# Substitutions in a minibinder against a Lentilactobacillus ImmA/IrrE family metallo-endopeptidase

Target sequence: MDDIITDLLNYAFDHSIGCELTHFLDPHTPSLADTKRQKIIINMGYYRPRQIPLQIGHEITHVLNGDRSYHQLIGFESIHSDPRIELAADRGGIRLLLPYYFEGKELEQINVQEFMNCFDIPQHLFETTVDEIYMWIEGGNLDF

Starting binder sequence: MQEIVERIQRVTPNLDSAEAYYQLLEAAEELGNLDDSSEQKYIGLSESYYNIIEYIDANPGEVAPEFIERYDRLPEIFNQ

In silico complex, binder last:
Amino acid sequence: MDDIITDLLNYAFDHSIGCELTHFLDPHTPSLADTKRQKIIINMGYYRPRQIPLQIGHEITHVLNGDRSYHQLIGFESIHSDPRIELAADRGGIRLLLPYYFEGKELEQINVQEFMNCFDIPQHLFETTVDEIYMWIEGGNLDF
Amino acid sequence: MQEIVERIQRVTPNLDSAEAYYQLLEAAEELGNLDDSSEQKYIGLSESYYNIIEYIDANPGEVAPEFIERYDRLPEIFNQ
């Protein structure tokens, strides 16, 4: 888990994305993208700790896509955000996690629900996750 | 600074009334007007601003005009 978070932070840094890791947020406040500052705020005290890597990848994707909300800040899975922008960020976050799940595995060992449980991926993203796994396999990304 | 951050931290889990959101807005205004560039200020403002955005978006046409006017000044404070 810590190695995955470190890699995601390095990925953000390589794309000129600022990262603010904090324990000062309420445990139920989702991680945030500040797209004007090119910065993400990561709730390291989030009440679902296995989900933190997905939230990092999701917020990185908002910044990379140049997503703008009317209000500057975009929260992970906010119900008031544009659902198309949120889904694209979910896909980006899932895609960033796939190398870590696939590492050292044969195709016969891949289980979608197991992957989702490892990273506490919201269940409503099951079909999205199936799609991303399928595309990753077709793209020949079985090597890390 | 610490007193204002603690007020935000006390109110944030209990945002169940318009009064709670007024308390949050007041604390955010006070925090933003401090001559301080610390991480604590940025984090506290970010969390407060996010929750105020959620409140306004969840209650279209139902939020008091005076609240909206004060909210409209928050982006300037946040981006100083």
């Amino acid at each position: 888990m810590d190695d995955i978070i470190t890699d995601l932070l390095n990925y953000a840094f390589d794309h000129s994305i600022g990262c603010e890791l904090t324990h000062f947020l309420d445990p139920h406040t989702p991680s945030l993208a500040d797209t004007k500052r090119q910065k993400i705020i990561i709730n390291m005290g989030y009440y679902r700790p296995r989900q933190i890597p997905l939230q990092i990848g999701h917020e990185i994707t908002h910044v990379l896509n140049g997503d703008r909300s009317y209000h500057q800040l975009i929260g992970f899975e906010s119900i008031h955000s544009d659902p198309r922008i949120e889904l694209a960020a979910d896909r980006g976050g899932i895609r960033l996690l796939l190398p870590y799940y696939f590492e050292g595995k044969e195709l016969e060992q891949i289980n979608v629900q197991e992957f989702m449980n490892c990273f506490d991926i919201p269940q409503h993203l099951f079909e999205t996750t199936v799609d991303e796994i399928y595309m990753w396999i077709e793209g020949g990304n079985l090597d890390f | 600074m610490q007193e204002i951050v603690e007020r935000i931290q006390r109110v944030t889990p209990n945002l169940d009334s318009a009064e709670a959101y007024y308390q949050l807005l007041e604390a955010a205004e006070e925090l933003g007007n401090l001559d301080d560039s610390s991480e604590q200020k940025y984090i506290g403002l970010s969390e407060s601003y996010y929750n105020i955005i959620e409140y306004i978006d969840a209650n279209p046409g139902e939020v008091a005009p005076e609240f909206i006017e004060r909210y409209d000044r928050l982006p300037e404070i946040f981006n100083q």

The site on this metallo-endopeptidase lay largely on two loop regions, Phe24 to Pro30 and Tyr70 to His80, together with strand residues such as Thr22, Leu32, Asp34 and Ile41 and the helical Lys36 and Arg37. The 80-residue binder met it mainly through helix 3, with further contacts from helices 1 and 4.

All structures and binding outcomes were computed, not measured. Each trial was built on and compared with the best design so far, called the template.

## Trial 1: P13F

The binder bearing P13F was predicted to engage the target far less tightly than the template. This loop position only grazed target Asp26, as either proline or phenylalanine, so the contacts did not explain the loss. Proline may have helped hold the loop's shape.

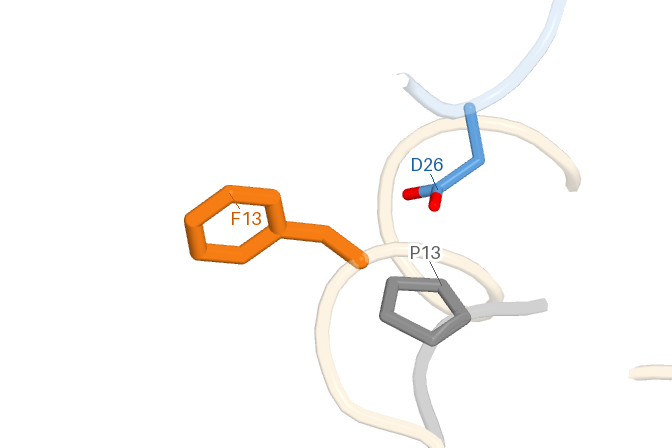
P13F beside target Asp26, with the old side chain gray, the new one orange and target residues blue. These views use one predicted model apiece and draw its polar contacts as dashes; the discussion ignores those that don't recur across predictions.

## Trial 2: Y49D

The Y49D variant's modelled engagement faded sharply. On helix 3, Tyr49 had hydrogen-bonded to the backbone of target His71 and rested against target Leu73, whereas Asp49 could not be placed reliably. A short, charged side chain was probably costly to bury beside leucine.

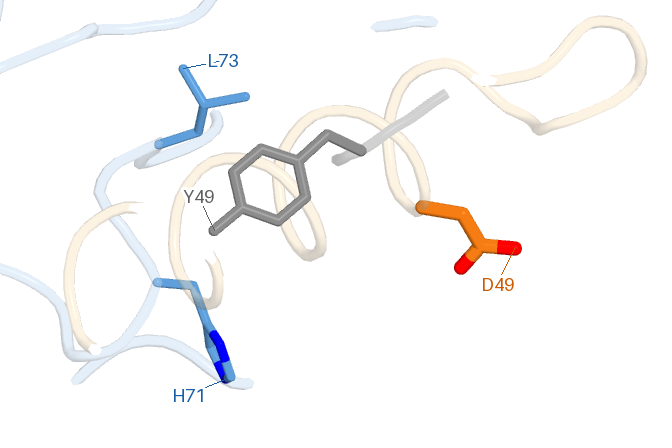
Y49D laid onto the template's pose, with target His71 and Leu73.

## Trial 3: N51W

Predicted binding after N51W was about unchanged. Asn51 on helix 3 had no consistent partner, while Trp51 lay against target Thr29 and hydrogen-bonded to it. Losses elsewhere may have offset this: binder Ile43 left target Ile41, and binder Asn79 lost its hydrogen bond to target Arg37.

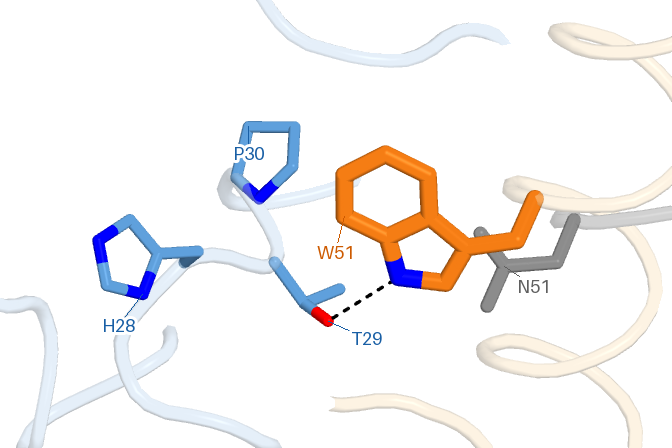
N51W with target His28, Thr29 and Pro30.

## Trial 4: I53N

In the model, I53N left the binder about as sticky as before. Ile53 on helix 3 had leaned on target His71. Asparagine kept that contact, added a hydrogen bond to it and reached target His80, while binder Ile43 lost target Ile41. The extra polar contact brought no clear benefit.

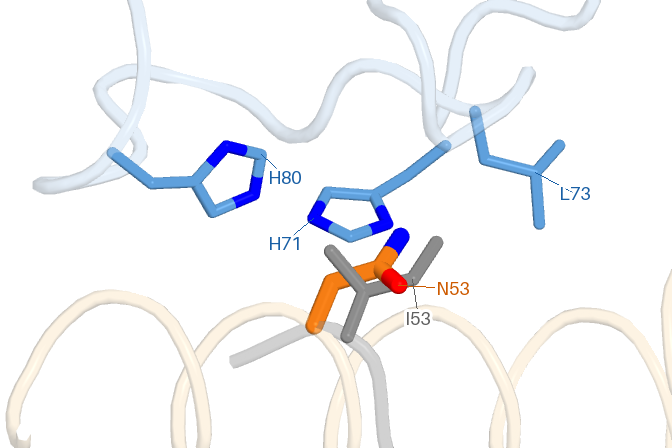
I53N with target His71, Leu73 and His80.

## Trial 5: P13W

P13W was expected to lower affinity greatly. Pro13 had only brushed target Asp26, and the tryptophan variant yielded no dependable arrangement. Together with P13F, this suggested that the binder loop needed proline's rigidity or could not accommodate a large aromatic ring.

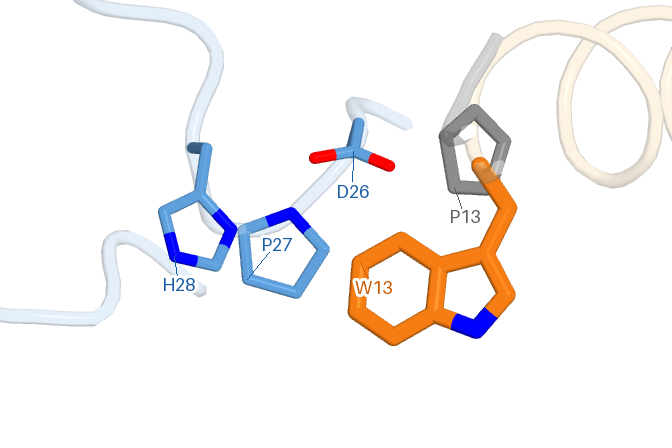
P13W with target Asp26, Pro27 and His28.

## Trial 6: Q9F

The binder bearing Q9F was computed to hold the target far less tightly. Gln9 on helix 1 had scarcely reached target Phe24, whereas Phe9 packed against it and target Leu25. Binder Tyr49 gained target Gln72, but binder Ile43 and Tyr50 lost target Ile41 and Gly75, respectively. The added ring may have disturbed the seating of helix 3.

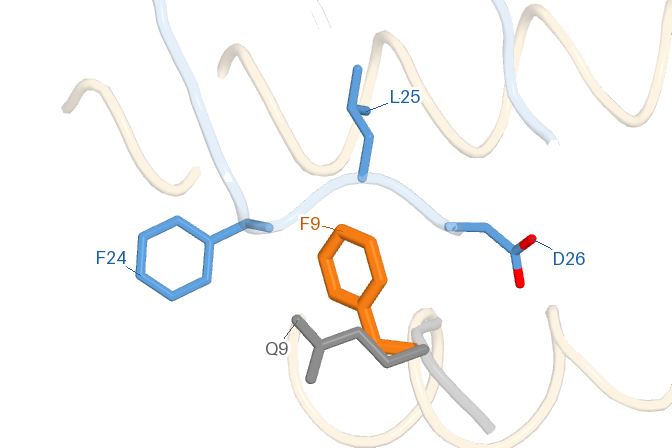
Q9F with target Phe24, Leu25 and Asp26.

## Trial 7: E54F, Y71G and F78I

With E54F, Y71G and F78I, predicted engagement fell steeply. Binder Glu54 on helix 3 had hydrogen-bonded to target Ser78. On helix 4, Tyr71 had bonded to target His71, and Phe78 had covered target Gln72 and Leu73 while its backbone bonded to target Arg37. None of the replacements could be positioned with confidence, and their effects could not be separated.

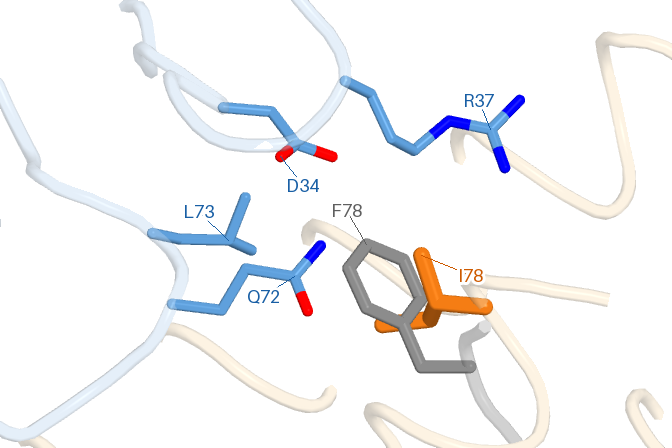
F78I with target Asp34, Arg37, Gln72 and Leu73.

## Trial 8: I53G

Computed binding after I53G improved, and the variant became the template. Glycine gave up most of isoleucine's contact with target His71. Binder Ile43 now reached target Phe24, and binder Tyr49 met target Gln72 and bonded to its backbone. Binder Tyr42 lost target Asp34 and Arg37, and binder Phe78 eased away from target Gln72. Removing the side chain may have let helix 3 settle more favorably, despite glycine's usual cost in a helix.

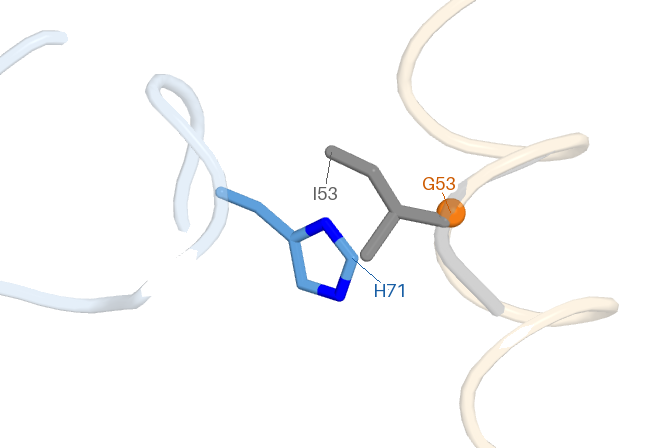
I53G with target His71.

## Trial 9: Y49I, D72E and F78A

Y49I, D72E and F78A made the modelled binder neither noticeably more nor less sticky. Of tyrosine's target partners His71, Gln72 and Leu73, Ile49 kept only Gln72. On helix 4, Glu72 preserved aspartate's hydrogen bond to target Tyr70 and added packing, while Ala78 replaced an already loosely engaged ring. New interactions, including a salt bridge from binder Glu76 to target Arg37, may have compensated for the smaller side chains.

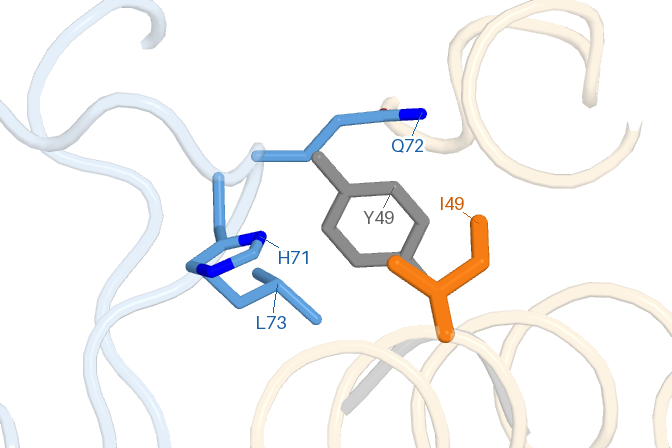
Y49I with target His71, Gln72 and Leu73.

## Trial 10: E47T

E47T was expected to reduce affinity severely. Glu47 on helix 3 had lain against target Leu25 and Thr29, hydrogen-bonding to Thr29 and the backbone of target Asp26. The placement of Thr47 was uncertain. Threonine was probably too short to reach the loop groups that held the carboxylate.

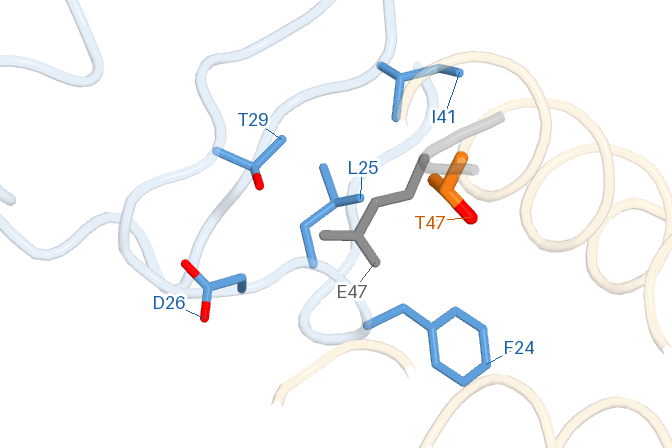
E47T with target Phe24, Leu25, Asp26, Thr29 and Ile41.

## Trial 11: Y49Q

The binder bearing Y49Q was predicted to engage about as tightly as the template. Gln49 retained target Leu73 but gave up target His71 and Gln72. Among other shifts, binder Tyr42 regained its hydrogen bond to target Asp34, and binder Ser46 met target Leu73. The ring at position 49 appeared dispensable with this neutral replacement.

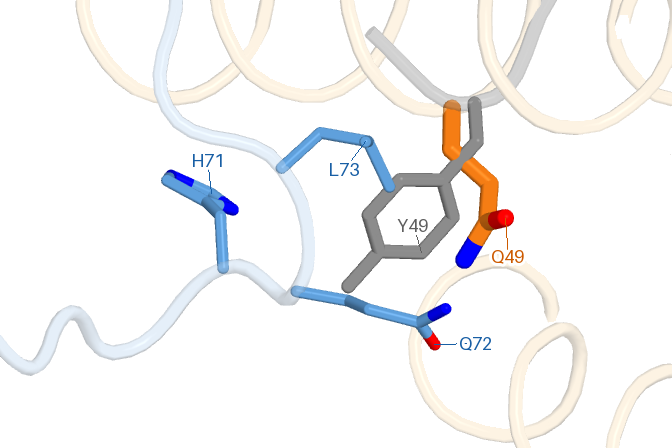
Y49Q with target His71, Gln72 and Leu73.

## Trial 12: N51W

On the Gly53 template, the N51W variant's predicted engagement intensified, and the substitution was carried forward. The indole again supplied packing and a hydrogen bond to target Thr29, where asparagine had no steady contact. This time, only binder Tyr42's contact with target Glu20 was lost. The contrast with trial 3 suggested that the value of Trp51 depended on how the rest of the helix sat.

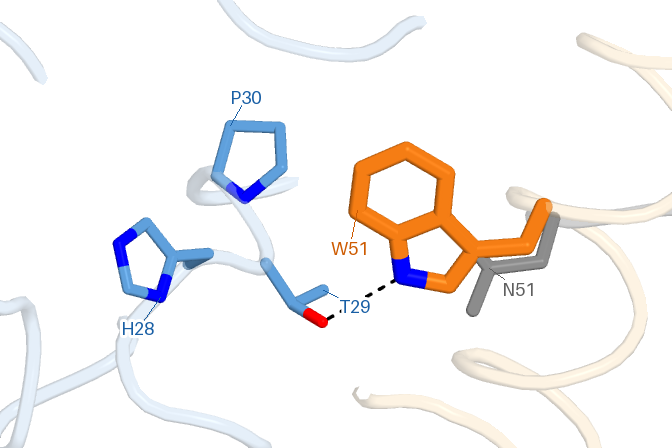
N51W with target His28, Thr29 and Pro30.

## Trial 13: I43M, E54H and D72N

Modelled binding after I43M, E54H and D72N stayed roughly level. Met43 on helix 3 covered the same largely nonpolar patch as isoleucine: target Thr22, Phe24, Leu25 and Ile41. Binder His54 traded the hydrogen bond to target Ser78 for contact with target Ile79, and binder Asn72 kept the bond to target Tyr70. Binder Glu39 left the like-charged target Glu20 and bonded to target Thr22. The exchanges appeared to balance.

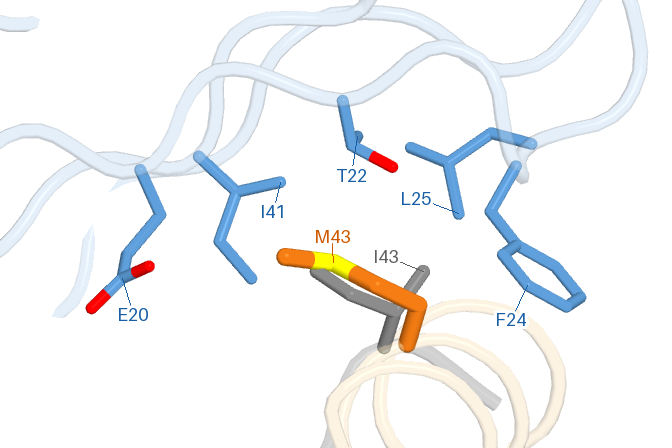
I43M with target Glu20, Thr22, Phe24, Leu25 and Ile41.

## Trial 14: Y42F, Y49E and A58S

In the prediction, Y42F, Y49E and A58S rendered the binder less sticky. Along helix 3, Phe42 kept target Lys39 and Ile41 and added target Glu20, while Ser58 added a hydrogen bond to alanine's partner, target His80. Binder Glu49 held target Gln72 and Leu73 but lost target His71, and binder Ile43 lost target Ile41. The result echoed Y49D, although the acid's effect was not isolated here.

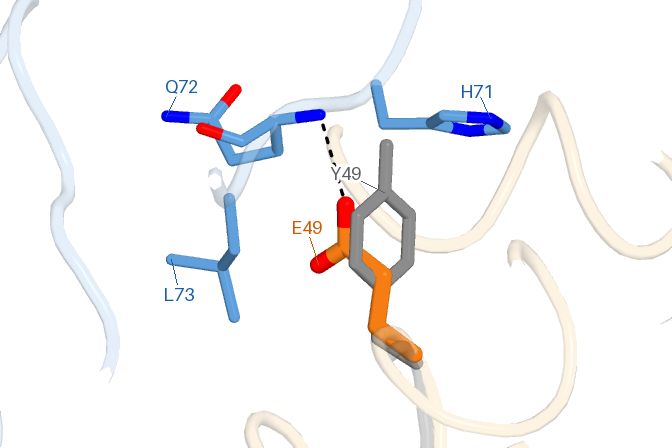
Y49E with target His71, Gln72 and Leu73.

## Trial 15: Y50T

Y50T was expected to weaken affinity greatly. Tyr50 on helix 3 had spanned target Pro30, Leu32 and Gly75, whereas threonine reached only Leu32. Binder Ile43 also lost target Ile41. The long aromatic side chain apparently bridged the two target loop regions in a way that a small branched one could not.

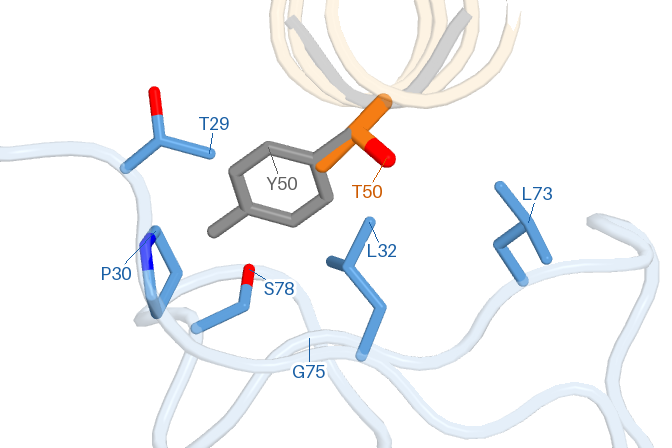
Y50T with target Thr29, Pro30, Leu32, Leu73, Gly75 and Ser78.

## Trial 16: T12N, G53W and D57S

The binder bearing T12N, G53W and D57S was computed to engage far less tightly. Asn12 on helix 1 kept threonine's contact with target Asp26. On helix 3, Trp53 pressed against target His71, while Ser57 lost aspartate's hydrogen bond and packing there, retaining only target His80. Crowding at that histidine or loss of the bond could have contributed, but neither was tested alone.

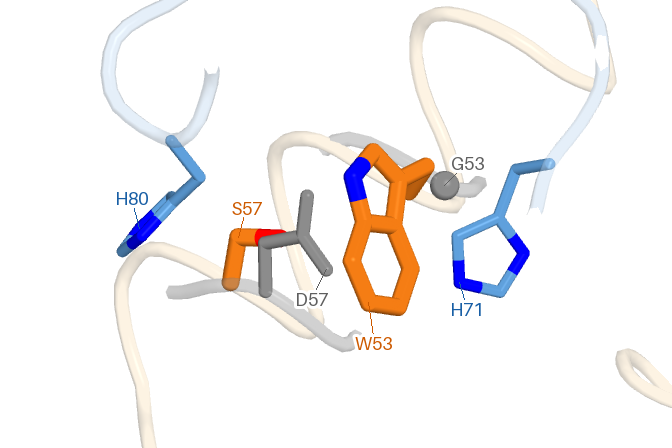
D57S and G53W with target His71 and His80.

## Trial 17: Q40L, Y49I and P75M

With Q40L, Y49I and P75M, modelled engagement strengthened, and all three entered the template. Leu40 on helix 3 gave target Phe24 a nonpolar partner in place of glutamine, and binder Ile49 kept only target Leu73. Met75 on helix 4 settled against target Gln72, which proline had merely skimmed. Binder Tyr42 recovered target Glu20, Asp34 and Arg37, though binder Ile43 lost target Ile41. Better hydrophobic packing was a plausible cause, with no single substitution shown to be responsible.

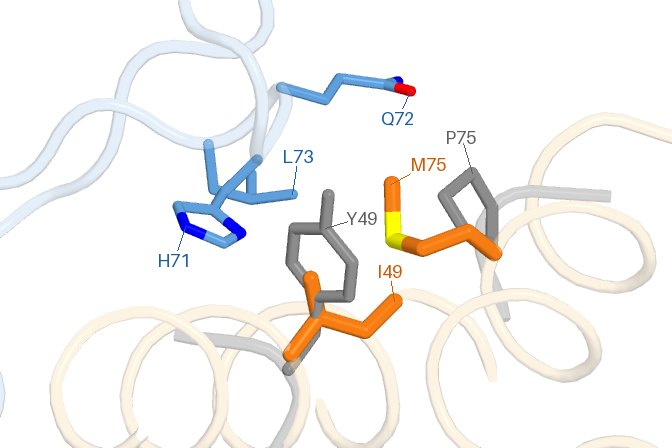
Y49I and P75M with target His71, Gln72 and Leu73.

## Trial 18: Y42D, Y50L and E54T

Predicted binding after Y42D, Y50L and E54T was reduced. Binder Asp42 exchanged tyrosine's broad packing and its hydrogen bond to target Asp34 for salt bridges with target Arg37 and Lys39, but sat near the negative target Glu20. Binder Leu50 fell short of target Gly75, and binder Thr54 lost the bond to target Ser78. The salt bridges apparently could not repay these combined costs.

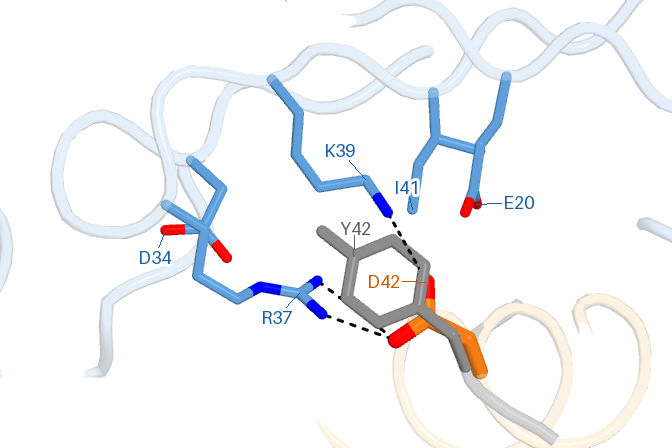
Y42D with target Glu20, Asp34, Arg37, Lys39 and Ile41.

## The final design and what the target favored

The best design came from trial 17 and carried Q40L, Y49I, N51W, I53G and P75M. It was predicted to bind far better than the start, with a confidently modelled interface.

Final binder sequence: MQEIVERIQRVTPNLDSAEAYYQLLEAAEELGNLDDSSELKYIGLSESIYWIGEYIDANPGEVAPEFIERYDRLMEIFNQ

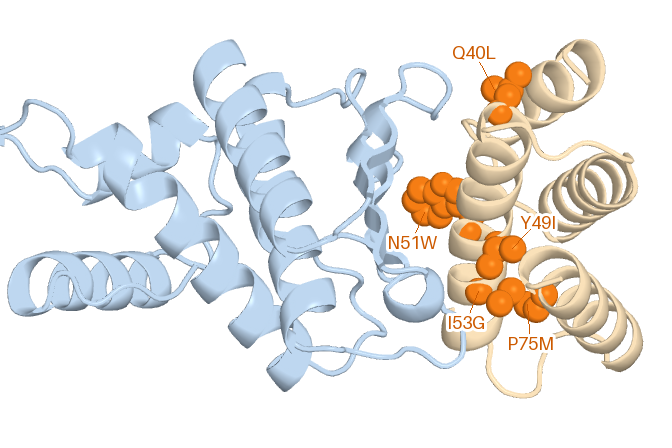
The final complex, with the target pale blue, the binder pale orange and side chains that differ from the start as orange spheres.

The predictions favored an interface carried by binder helix 3. The clearest preferences were a long hydrogen-bond acceptor, Glu47, for target Asp26 and Thr29, and a large aromatic, Tyr50, across target Pro30, Leu32 and Gly75. Glycine did best at binder position 53, and with it in place, Trp51 against target Thr29 helped.

With less direct evidence, the models favored nonpolar side chains at binder positions 40 and 43 for the patch around target Phe24 and Leu25, Met75 against target Gln72, and Tyr42 beside target Asp34 and Ile41. Binder Asp57 and Tyr71 supplied hydrogen bonds to target His71, and binder Phe78 and Asn79 met target Arg37 and Gln72. Binder position 49 accepted neutral tyrosine, glutamine or isoleucine near target Leu73.

The predictions argued against an acid at binder position 49, large aromatics at 9 or 13, and shortening 47 or 50 to threonine. Bulk at 53 and an acid at 42 were also suspect, though each was seen only alongside other substitutions.